# Designing a minibinder for a DUF1971 protein

The target is a DUF1971 domain-containing protein from Sphingomonadales.

Target sequence: MTEPYKSTPEFDQDSLPDALRKAHSTKEGVWGLLVVGKGAVRLVFHEPRREVSVRPGQPAVIPPQAVHHVETDGPMLMHVEFHTHDPSSAAG

Starting minibinder: GIFKRRLGEMIEFWIFAAENSSPDNYETQGKIFEIFKKALAKLGLYAVEPTFDARIGTAVVVAENEEIADRMIKVWKQAAEEYAAQQ

Modelled complex:
Amino acid sequence: MTEPYKSTPEFDQDSLPDALRKAHSTKEGVWGLLVVGKGAVRLVFHEPRREVSVRPGQPAVIPPQAVHHVETDGPMLMHVEFHTHDPSSAAG
Amino acid sequence: GIFKRRLGEMIEFWIFAAENSSPDNYETQGKIFEIFKKALAKLGLYAVEPTFDARIGTAVVVAENEEIADRMIKVWKQAAEEYAAQQ
């Protein structure tokens, strides 16, 4: 796992920016990694439509240009890391 | 939306694209950011140059303290209003 070039602050269910709760994507070449520190969030990809429950220790990869949004269902802590390559491809 | 956090003695804040998070709206945020940065420079408000990441539509700004951060946030809001008035 390489280091991200940028990481957001940590958000809870109240501070999660509205922009992340709505359909959005990164530009070509930018991968997101959704990291949950506490609780769980629902990562919803739009095309094809699928949902991923993201929990501590199970970070989710968001491919470049994939339209998605985040839903909350109770208390949680999360942040997003941004990478210029697939963060799941790094062998330990 | 705007999110602030403390980094030691300084304040870091993030400006996320509101309601227009699609990649196509990132150009607008970039234009607002340029107005914002020019205004900060004229006011002498930053020591660390603000950055805008067009690939995720997000600005990151570092203020020397919370009073400066609050002033910068007001400048951002004024820049957004100025951009809107030009449309």
């Amino acid at each position: 796992m390489t280091e991200p070039y940028k990481s957001t602050p940590e958000f809870d269910q109240d501070s999660l920016p509205d922009a992340l709760r709505k359909a959005h994507s990164t530009k070509e070449g930018v991968w997101g990694l959704l990291v949950v520190g506490k609780g769980a969030v629902r990562l919803v990809f739009h095309e094809p439509r699928r949902e991923v429950s993201v929990r501590p220790g199970q970070p989710a990869v968001i491919p470049p240009q994939a339209v998605h949004h985040v839903e909350t269902d109770g208390p949680m802590l999360m942040h997003v890391e941004f990478h210029t390559h697939d963060p799941s491809s790094a062998a330990g | 939306g705007i999110f602030k956090r403390r980094l030691g003695e300084m304040i870091e804040f993030w400006i996320f694209a509101a309601e227009n998070s699609s990649p196509d709206n990132y150009e607008t945020q970039g234009k607002i950011f340029e107005i914002f940065k020019k205004a900060l420079a004229k006011l002498g408000l930053y020591a660390v140059e603000p950055t805008f990441d067009a690939r995720i539509g997000t600005a990151v700004v570092v203020a020397e303290n919370e009073e400066i951060a609050d002033r910068m946030i007001k400048v951002w809001k004024q820049a957004a209003e100025e951009y809107a008035a030009q449309q």

Nothing here is tested at the bench: all structures and all effects on binding are computed predictions.

## The binder's strands and neighboring loops

Q: What does D53R do to the starting design?

A: It is computed to be highly unfavorable. Asp53, on the binder's third strand, hydrogen-bonds to target Tyr5 and rests against both Tyr5 and Lys6. With arginine there, the model finds no reliable docking. A long, positive side chain probably suits neither that hydrogen bond nor the neighboring lysine.

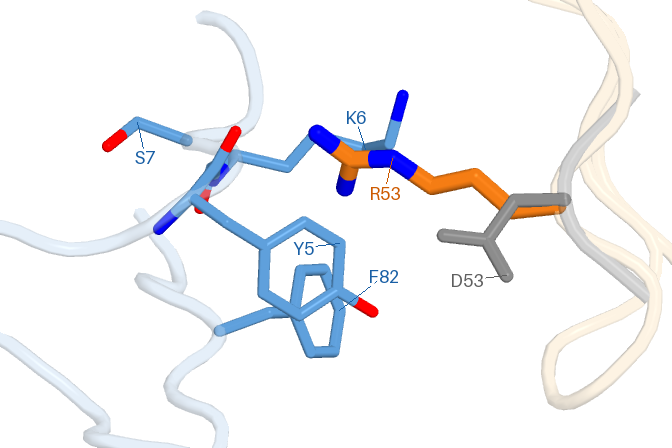
D53R overlaid on the earlier pose near target Tyr5, Lys6 and Phe82, with the old side chain gray, the new one orange and target residues blue. Throughout, dashed lines are the polar contacts of just the one model drawn; only those that persist from model to model count as bonds in the text.

Q: How do R5V, F16T and S21R fare together?

A: Predicted binding is sharply reduced. In the starting design, Arg5 touches target Pro9, Phe16 covers target Phe11 and Pro17, and Ser21 meets target His24. The variant has no dependable pose. Losing Phe16's nonpolar ring is a plausible cause, though any of the three could be responsible.

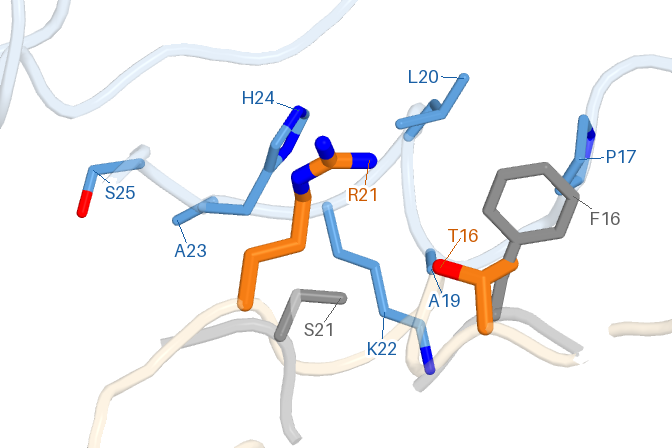
F16T and S21R overlaid on the earlier pose near target Pro17 and His24.

Q: What about F3H, E19Q and I56F?

A: This set is far inferior by the score, and its placement is uncertain. Binder Phe3 lies against target Pro9, Phe11 and Ser15, and Ile56 against target Lys6 and Phe82, while Glu19 only grazes the target. Histidine may be too polar for the first patch, or phenylalanine too bulky for the second.

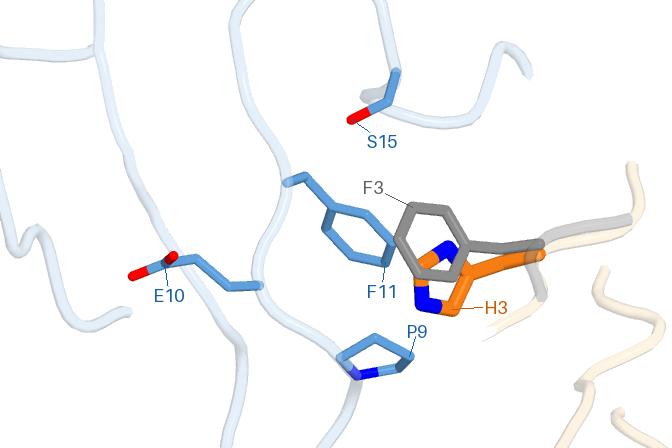
F3H overlaid on the earlier pose near target Pro9, Phe11 and Ser15.

Q: Does G1S, at the binder's N-terminus, make a difference?

A: It is predicted to boost binding. Gly1 makes no lasting contact, whereas Ser1 touches target Pro17 and hydrogen-bonds to the backbone of Asp18 and Ala19. A small polar residue seems well suited to these exposed backbone groups. This variant becomes the current lead.

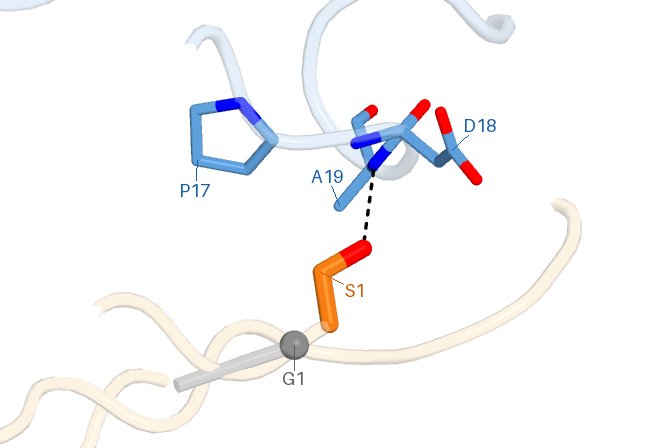
G1S beside target Pro17, Asp18 and Ala19.

Q: What happens with R5L, S21K and I56V?

A: They are computed to be very unfavorable. In the current lead, Arg5 meets target Pro9, Ser21 shares a backbone hydrogen bond with target Ala23, and Ile56 contacts target Lys6 and Phe82. The shorter valine might leave a gap, but without a trustworthy pose the cause stays open.

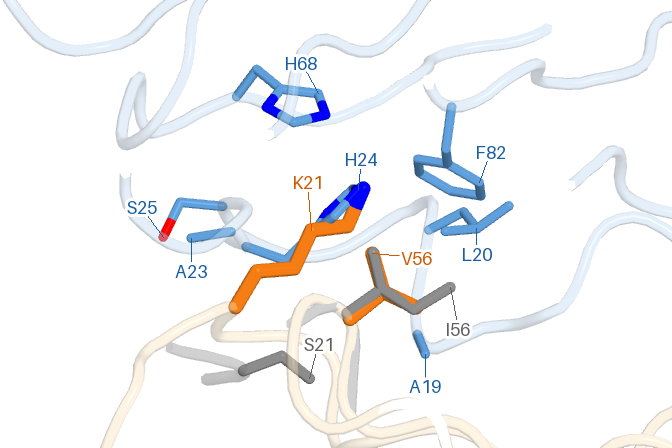
I56V and S21K overlaid on the earlier pose near target Ala23, His24 and Phe82.

Q: And with S1N, F16W and A17P?

A: Predicted binding is greatly reduced, and no clear pose emerges. The substitutions replace Ser1, with its hydrogen bonds, and enlarge the ring facing target Phe11 and Pro17. Binder Ala17 hardly reaches target Ala19, but it lies in the second strand, which proline could distort because it cannot donate a backbone hydrogen bond.

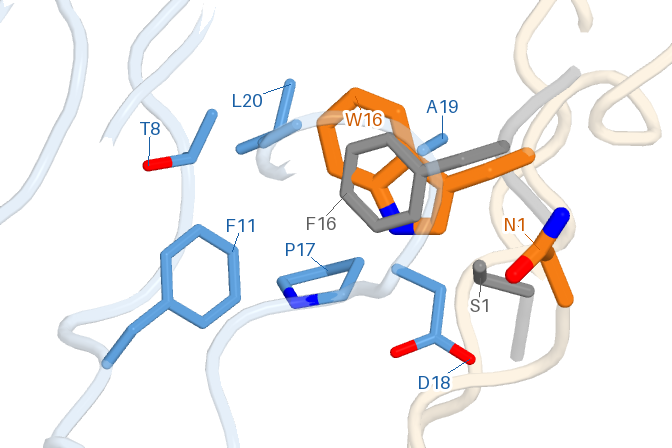
F16W and S1N near target Phe11, Pro17, Asp18 and Ala19.

## The loops near target Lys27 and the strands near Pro9

Q: What is the effect of S22R, A54R and R55I?

A: The combination is inferior by the score. Binder Arg55 contacts target Tyr5 and Val30 and forms a backbone hydrogen bond with Lys27; Ile55 keeps only Tyr5. Arg54 brings positive charge near that lysine, and Arg22 loses serine's faint contact with target Ser25. Repulsion and the missing bond may outweigh a new salt bridge from binder Asp53 to target Lys6.

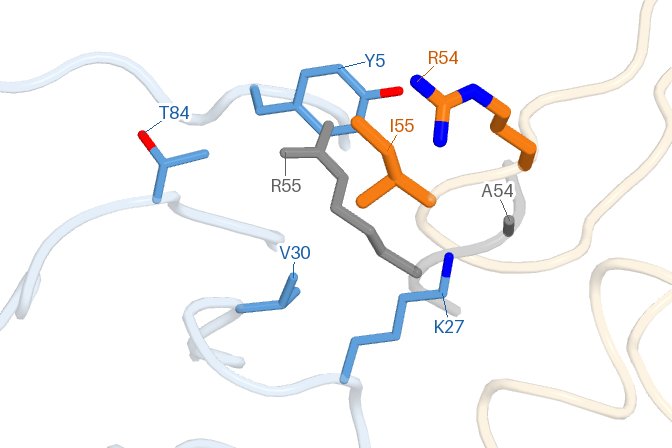
R55I and A54R near target Tyr5, Lys27 and Val30.

Q: How does R5H perform alone?

A: Predicted binding is improved, and His5 joins Ser1 in the current lead. Both arginine and histidine lean on target Pro9 from the binder's first strand. A compact ring may sit more neatly against proline, although the contacts themselves do not account for the gain.

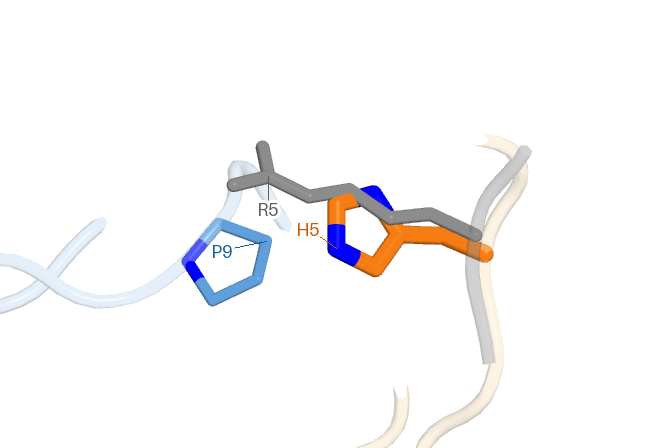
R5H beside target Pro9.

Q: What comes of H5N, S21D and P23M?

A: Predicted binding is essentially unchanged, so the current lead stays. Asn5 still touches target Pro9, while Asp21 and Met23 give up only marginal contacts with the target's Ala23–Lys27 stretch. Binder Glu19 loses a salt bridge to target Lys22, but Ser1 and Arg55 pick up contacts that may compensate.

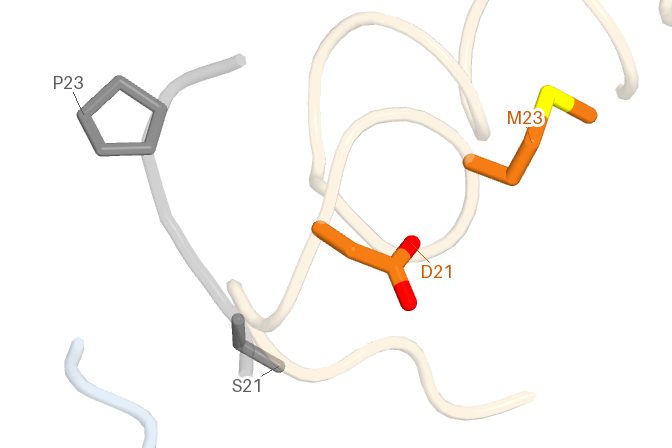
S21D and P23M, with the old binder overlaid on the new pose and no target residue near enough to draw.

Q: What do S1N, F3M and D53E do?

A: They are predicted to diminish binding severely, leaving no credible pose. Before the change, Ser1 bonds to the backbone of target Ala19, Phe3 covers target Pro9, Phe11 and Ser15, and Asp53 bonds to target Tyr5. Methionine stays nonpolar and glutamate stays acidic, so shape and reach may matter, though the three effects cannot be separated.

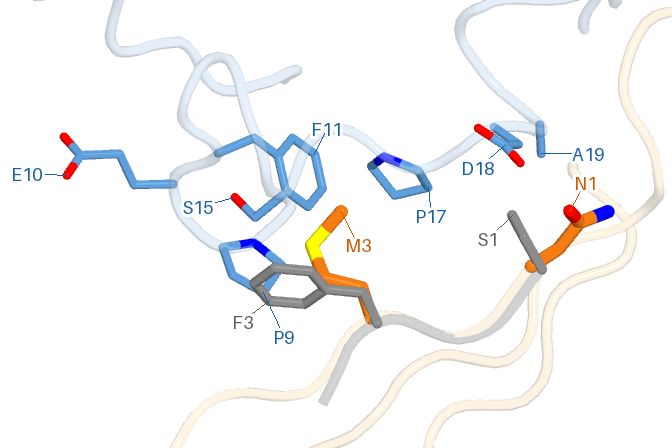
F3M and S1N overlaid on the earlier pose near target Pro9, Phe11 and Ala19.

Q: How about E12Y, R55E and I56L?

A: The trio is computed to be strongly unfavorable and cannot be docked with confidence. Binder Glu12 merely brushes target Pro9. Arg55 contacts target Tyr5, Lys27 and Val30, and Ile56 contacts Lys6 and Phe82. Charge reversal or leucine's different branching could upset this loop, but position 12 remains a suspect too.

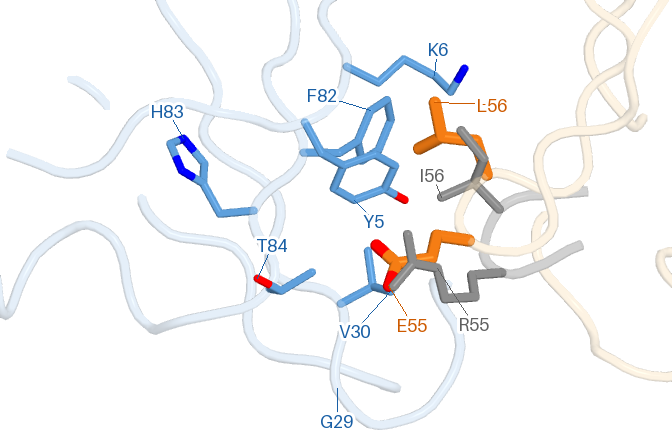
R55E and I56L overlaid on the earlier pose near target Tyr5, Lys6, Val30 and Phe82.

Q: What does E12R do by itself?

A: Predicted binding is reduced by a wide margin. Glu12, on the binder's second strand, scarcely meets target Pro9, and Arg12 has no stable contact. Elsewhere, binder Ile56 leaves target Lys6 while Asp53 forms a salt bridge with it. These small shifts do not explain so large a drop.

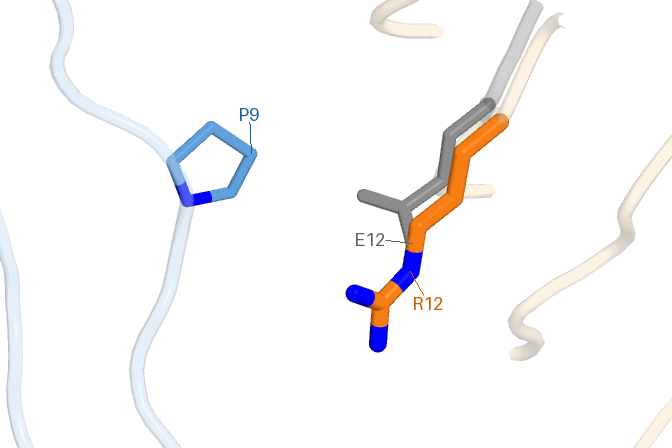
E12R near target Pro9.

## Binder loop positions and the second strand

Q: What results from E19N, S21Q and R55F?

A: The variant is superior by the score and becomes the current lead. Asn19 trades glutamate's salt bridge to target Lys22 for a hydrogen bond to the backbone of Ala23, while Gln21 makes no consistent contact. Phe55 keeps the backbone bond to target Lys27 and lies against Lys27 and Val30, though no longer Tyr5. Binder Phe16 also reaches target Leu20. No single substitution can be credited.

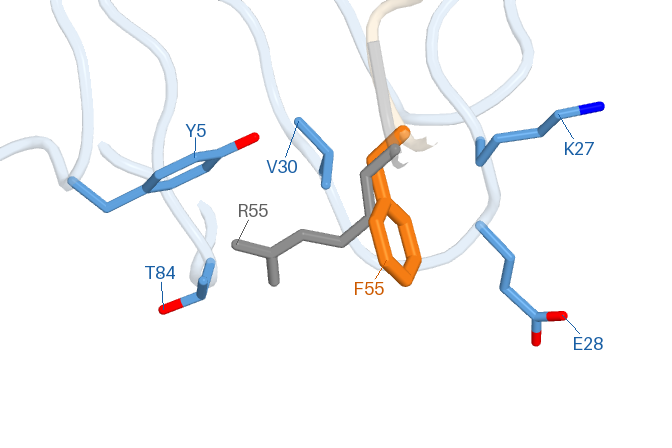
R55F near target Tyr5, Lys27 and Val30.

Q: What happens when F55G removes that ring?

A: Predicted binding is about the same, and the current lead keeps Phe55. Glycine gives up the packing against target Lys27 and Val30 but preserves the backbone hydrogen bond to Lys27. Binder Pro23 also gains a bond to that lysine. Position 55 apparently contributes more through its main chain than its side chain.

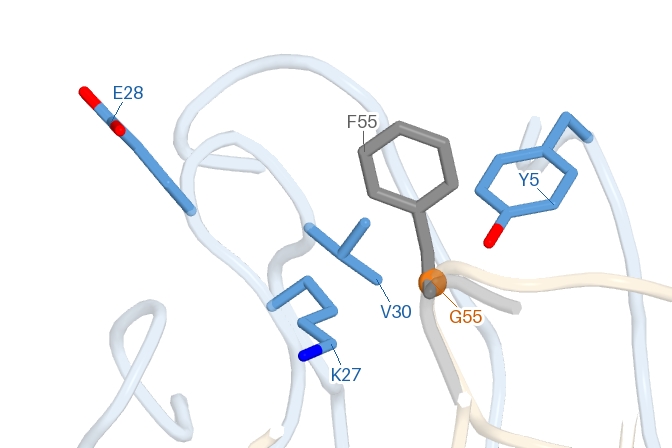
F55G near target Lys27 and Val30.

Q: How does the smaller ring of W14H fare?

A: It is predicted to diminish binding drastically. From the binder's second strand, Trp14 spans target Lys6, Ser7, Thr8 and Pro9. Histidine yields no convincing pose, probably because its smaller, more polar ring cannot cover the same surface.

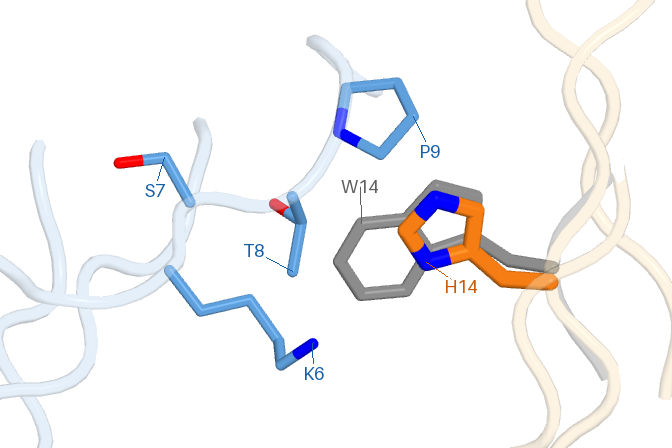
W14H overlaid on the earlier pose near target Lys6, Ser7, Thr8 and Pro9.

Q: What about F16I, D24F and F55Y?

A: Together they are computed to be unfavorable. Ile16 keeps target Pro17 and gains Ala19, but loses Phe11 and Leu20. Phe24 forfeits the hydrogen bond that binder Asp24 makes to target Ser25. Tyr55 reproduces phenylalanine's contacts, so the other two substitutions are the likelier causes.

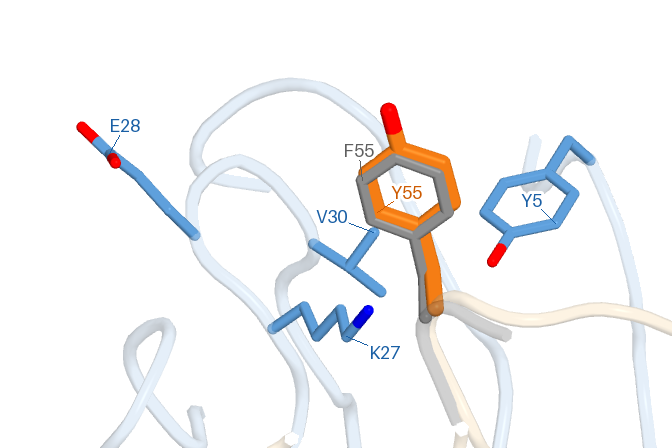
F55Y near target Lys27 and Val30.

Q: What is the outcome of S1K, D24W and I56V?

A: The result is far inferior by the score, with no well-defined pose. Large side chains displace two small hydrogen-bonding ones: Ser1, at target Asp18 and Ala19, and Asp24, at target Ser25. Valine also trims the side chain touching target Lys6, Thr26 and Phe82. Any of these could contribute.

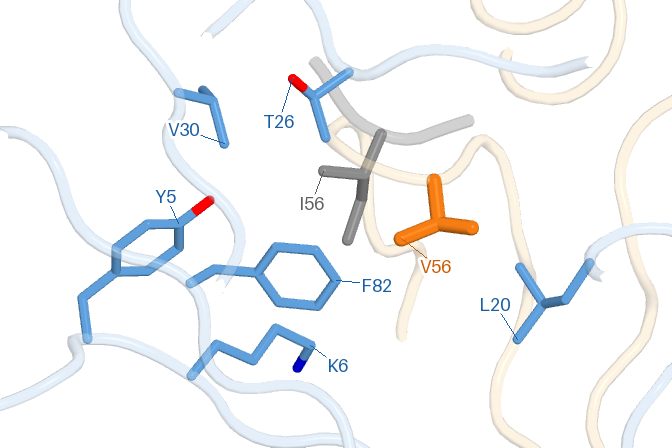
I56V overlaid on the earlier pose near target Lys6, Thr26 and Phe82.

## Around target Ser25 and Pro9

Q: How do N19E, Y26K and F55G work together?

A: They are predicted to boost binding, and all three enter the current lead. Lys26, on the binder's first helix, retains tyrosine's hydrogen bond to the backbone of target Ser25 and its contact with Lys27, and adds Thr26. Glu19 loses the bond to target Ala23, while Gly55 keeps its bond to Lys27. Binder Pro23 and Asp24 gain contacts with target Ala19, His24 and Ser25. Since F55G alone is neutral, the gain probably involves the other substitutions, perhaps through a closer fit of this loop.

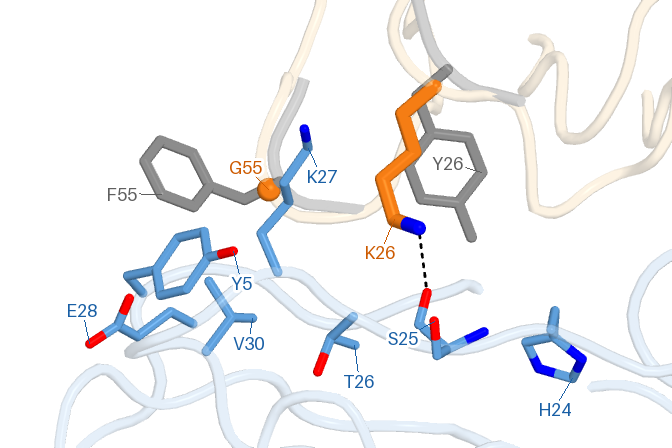
F55G and Y26K near target Ser25, Thr26, Lys27 and Val30.

Q: What does E12D, which keeps the charge, do?

A: It is computed to be highly unfavorable and is not kept. Asp12 loses glutamate's slight contact with target Pro9. Farther away, binder Pro23 and Asp24 release target His24, and Pro23 also leaves Ala19. Both arginine and aspartate fare badly here, so charge alone is not the explanation. Glu12 may support the binder's own structure, but the contacts cannot show that.

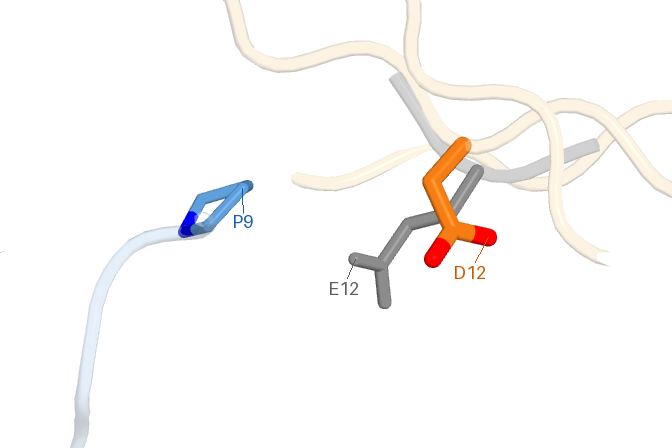
E12D near target Pro9.

## What this target wants from a binder

The best design overall is the variant made with N19E, Y26K and F55G. Relative to the start it carries G1S, R5H, S21Q, Y26K and R55G. Its predicted binding is greatly improved, and its interface is modelled with confidence.

Final sequence: SIFKHRLGEMIEFWIFAAENQSPDNKETQGKIFEIFKKALAKLGLYAVEPTFDAGIGTAVVVAENEEIADRMIKVWKQAAEEYAAQQ

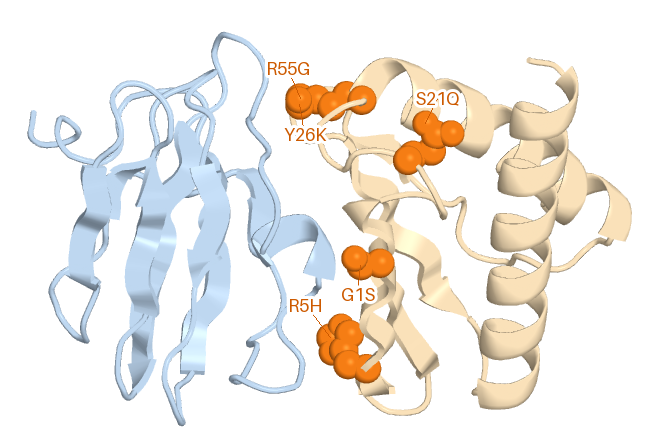
The final complex, with the target pale blue, the binder pale orange and side chains that differ from the start as orange spheres.

The predictions favor aromatic side chains on the binder's first two strands. Trp14 covers target Lys6 through Pro9, Phe3 and Phe16 flank target Phe11, and His5 rests on target Pro9. Single substitutions support tryptophan at 14 and histidine at 5, while the case for the phenylalanines rests on combined changes.

Around these, the predictions favor polar residues that meet the target's backbone: Ser1 at Ala19, and Asp24 and Lys26 at Ser25. Near target Tyr5 and Lys6, they favor the short, acidic Asp53, with nonpolar Ile56 reaching Lys6, Thr26 and Phe82. Ile56 is never changed alone, but every variant replacing it fares badly. Position 55 seems mainly to need its backbone bond to target Lys27, which even glycine supplies.

The predictions argue against arginine at binder position 53, histidine at 14 and, less certainly, arginine at 54 or bulky aromatics at 24. They also favor leaving Glu12 alone, even though it has almost no contact with the target.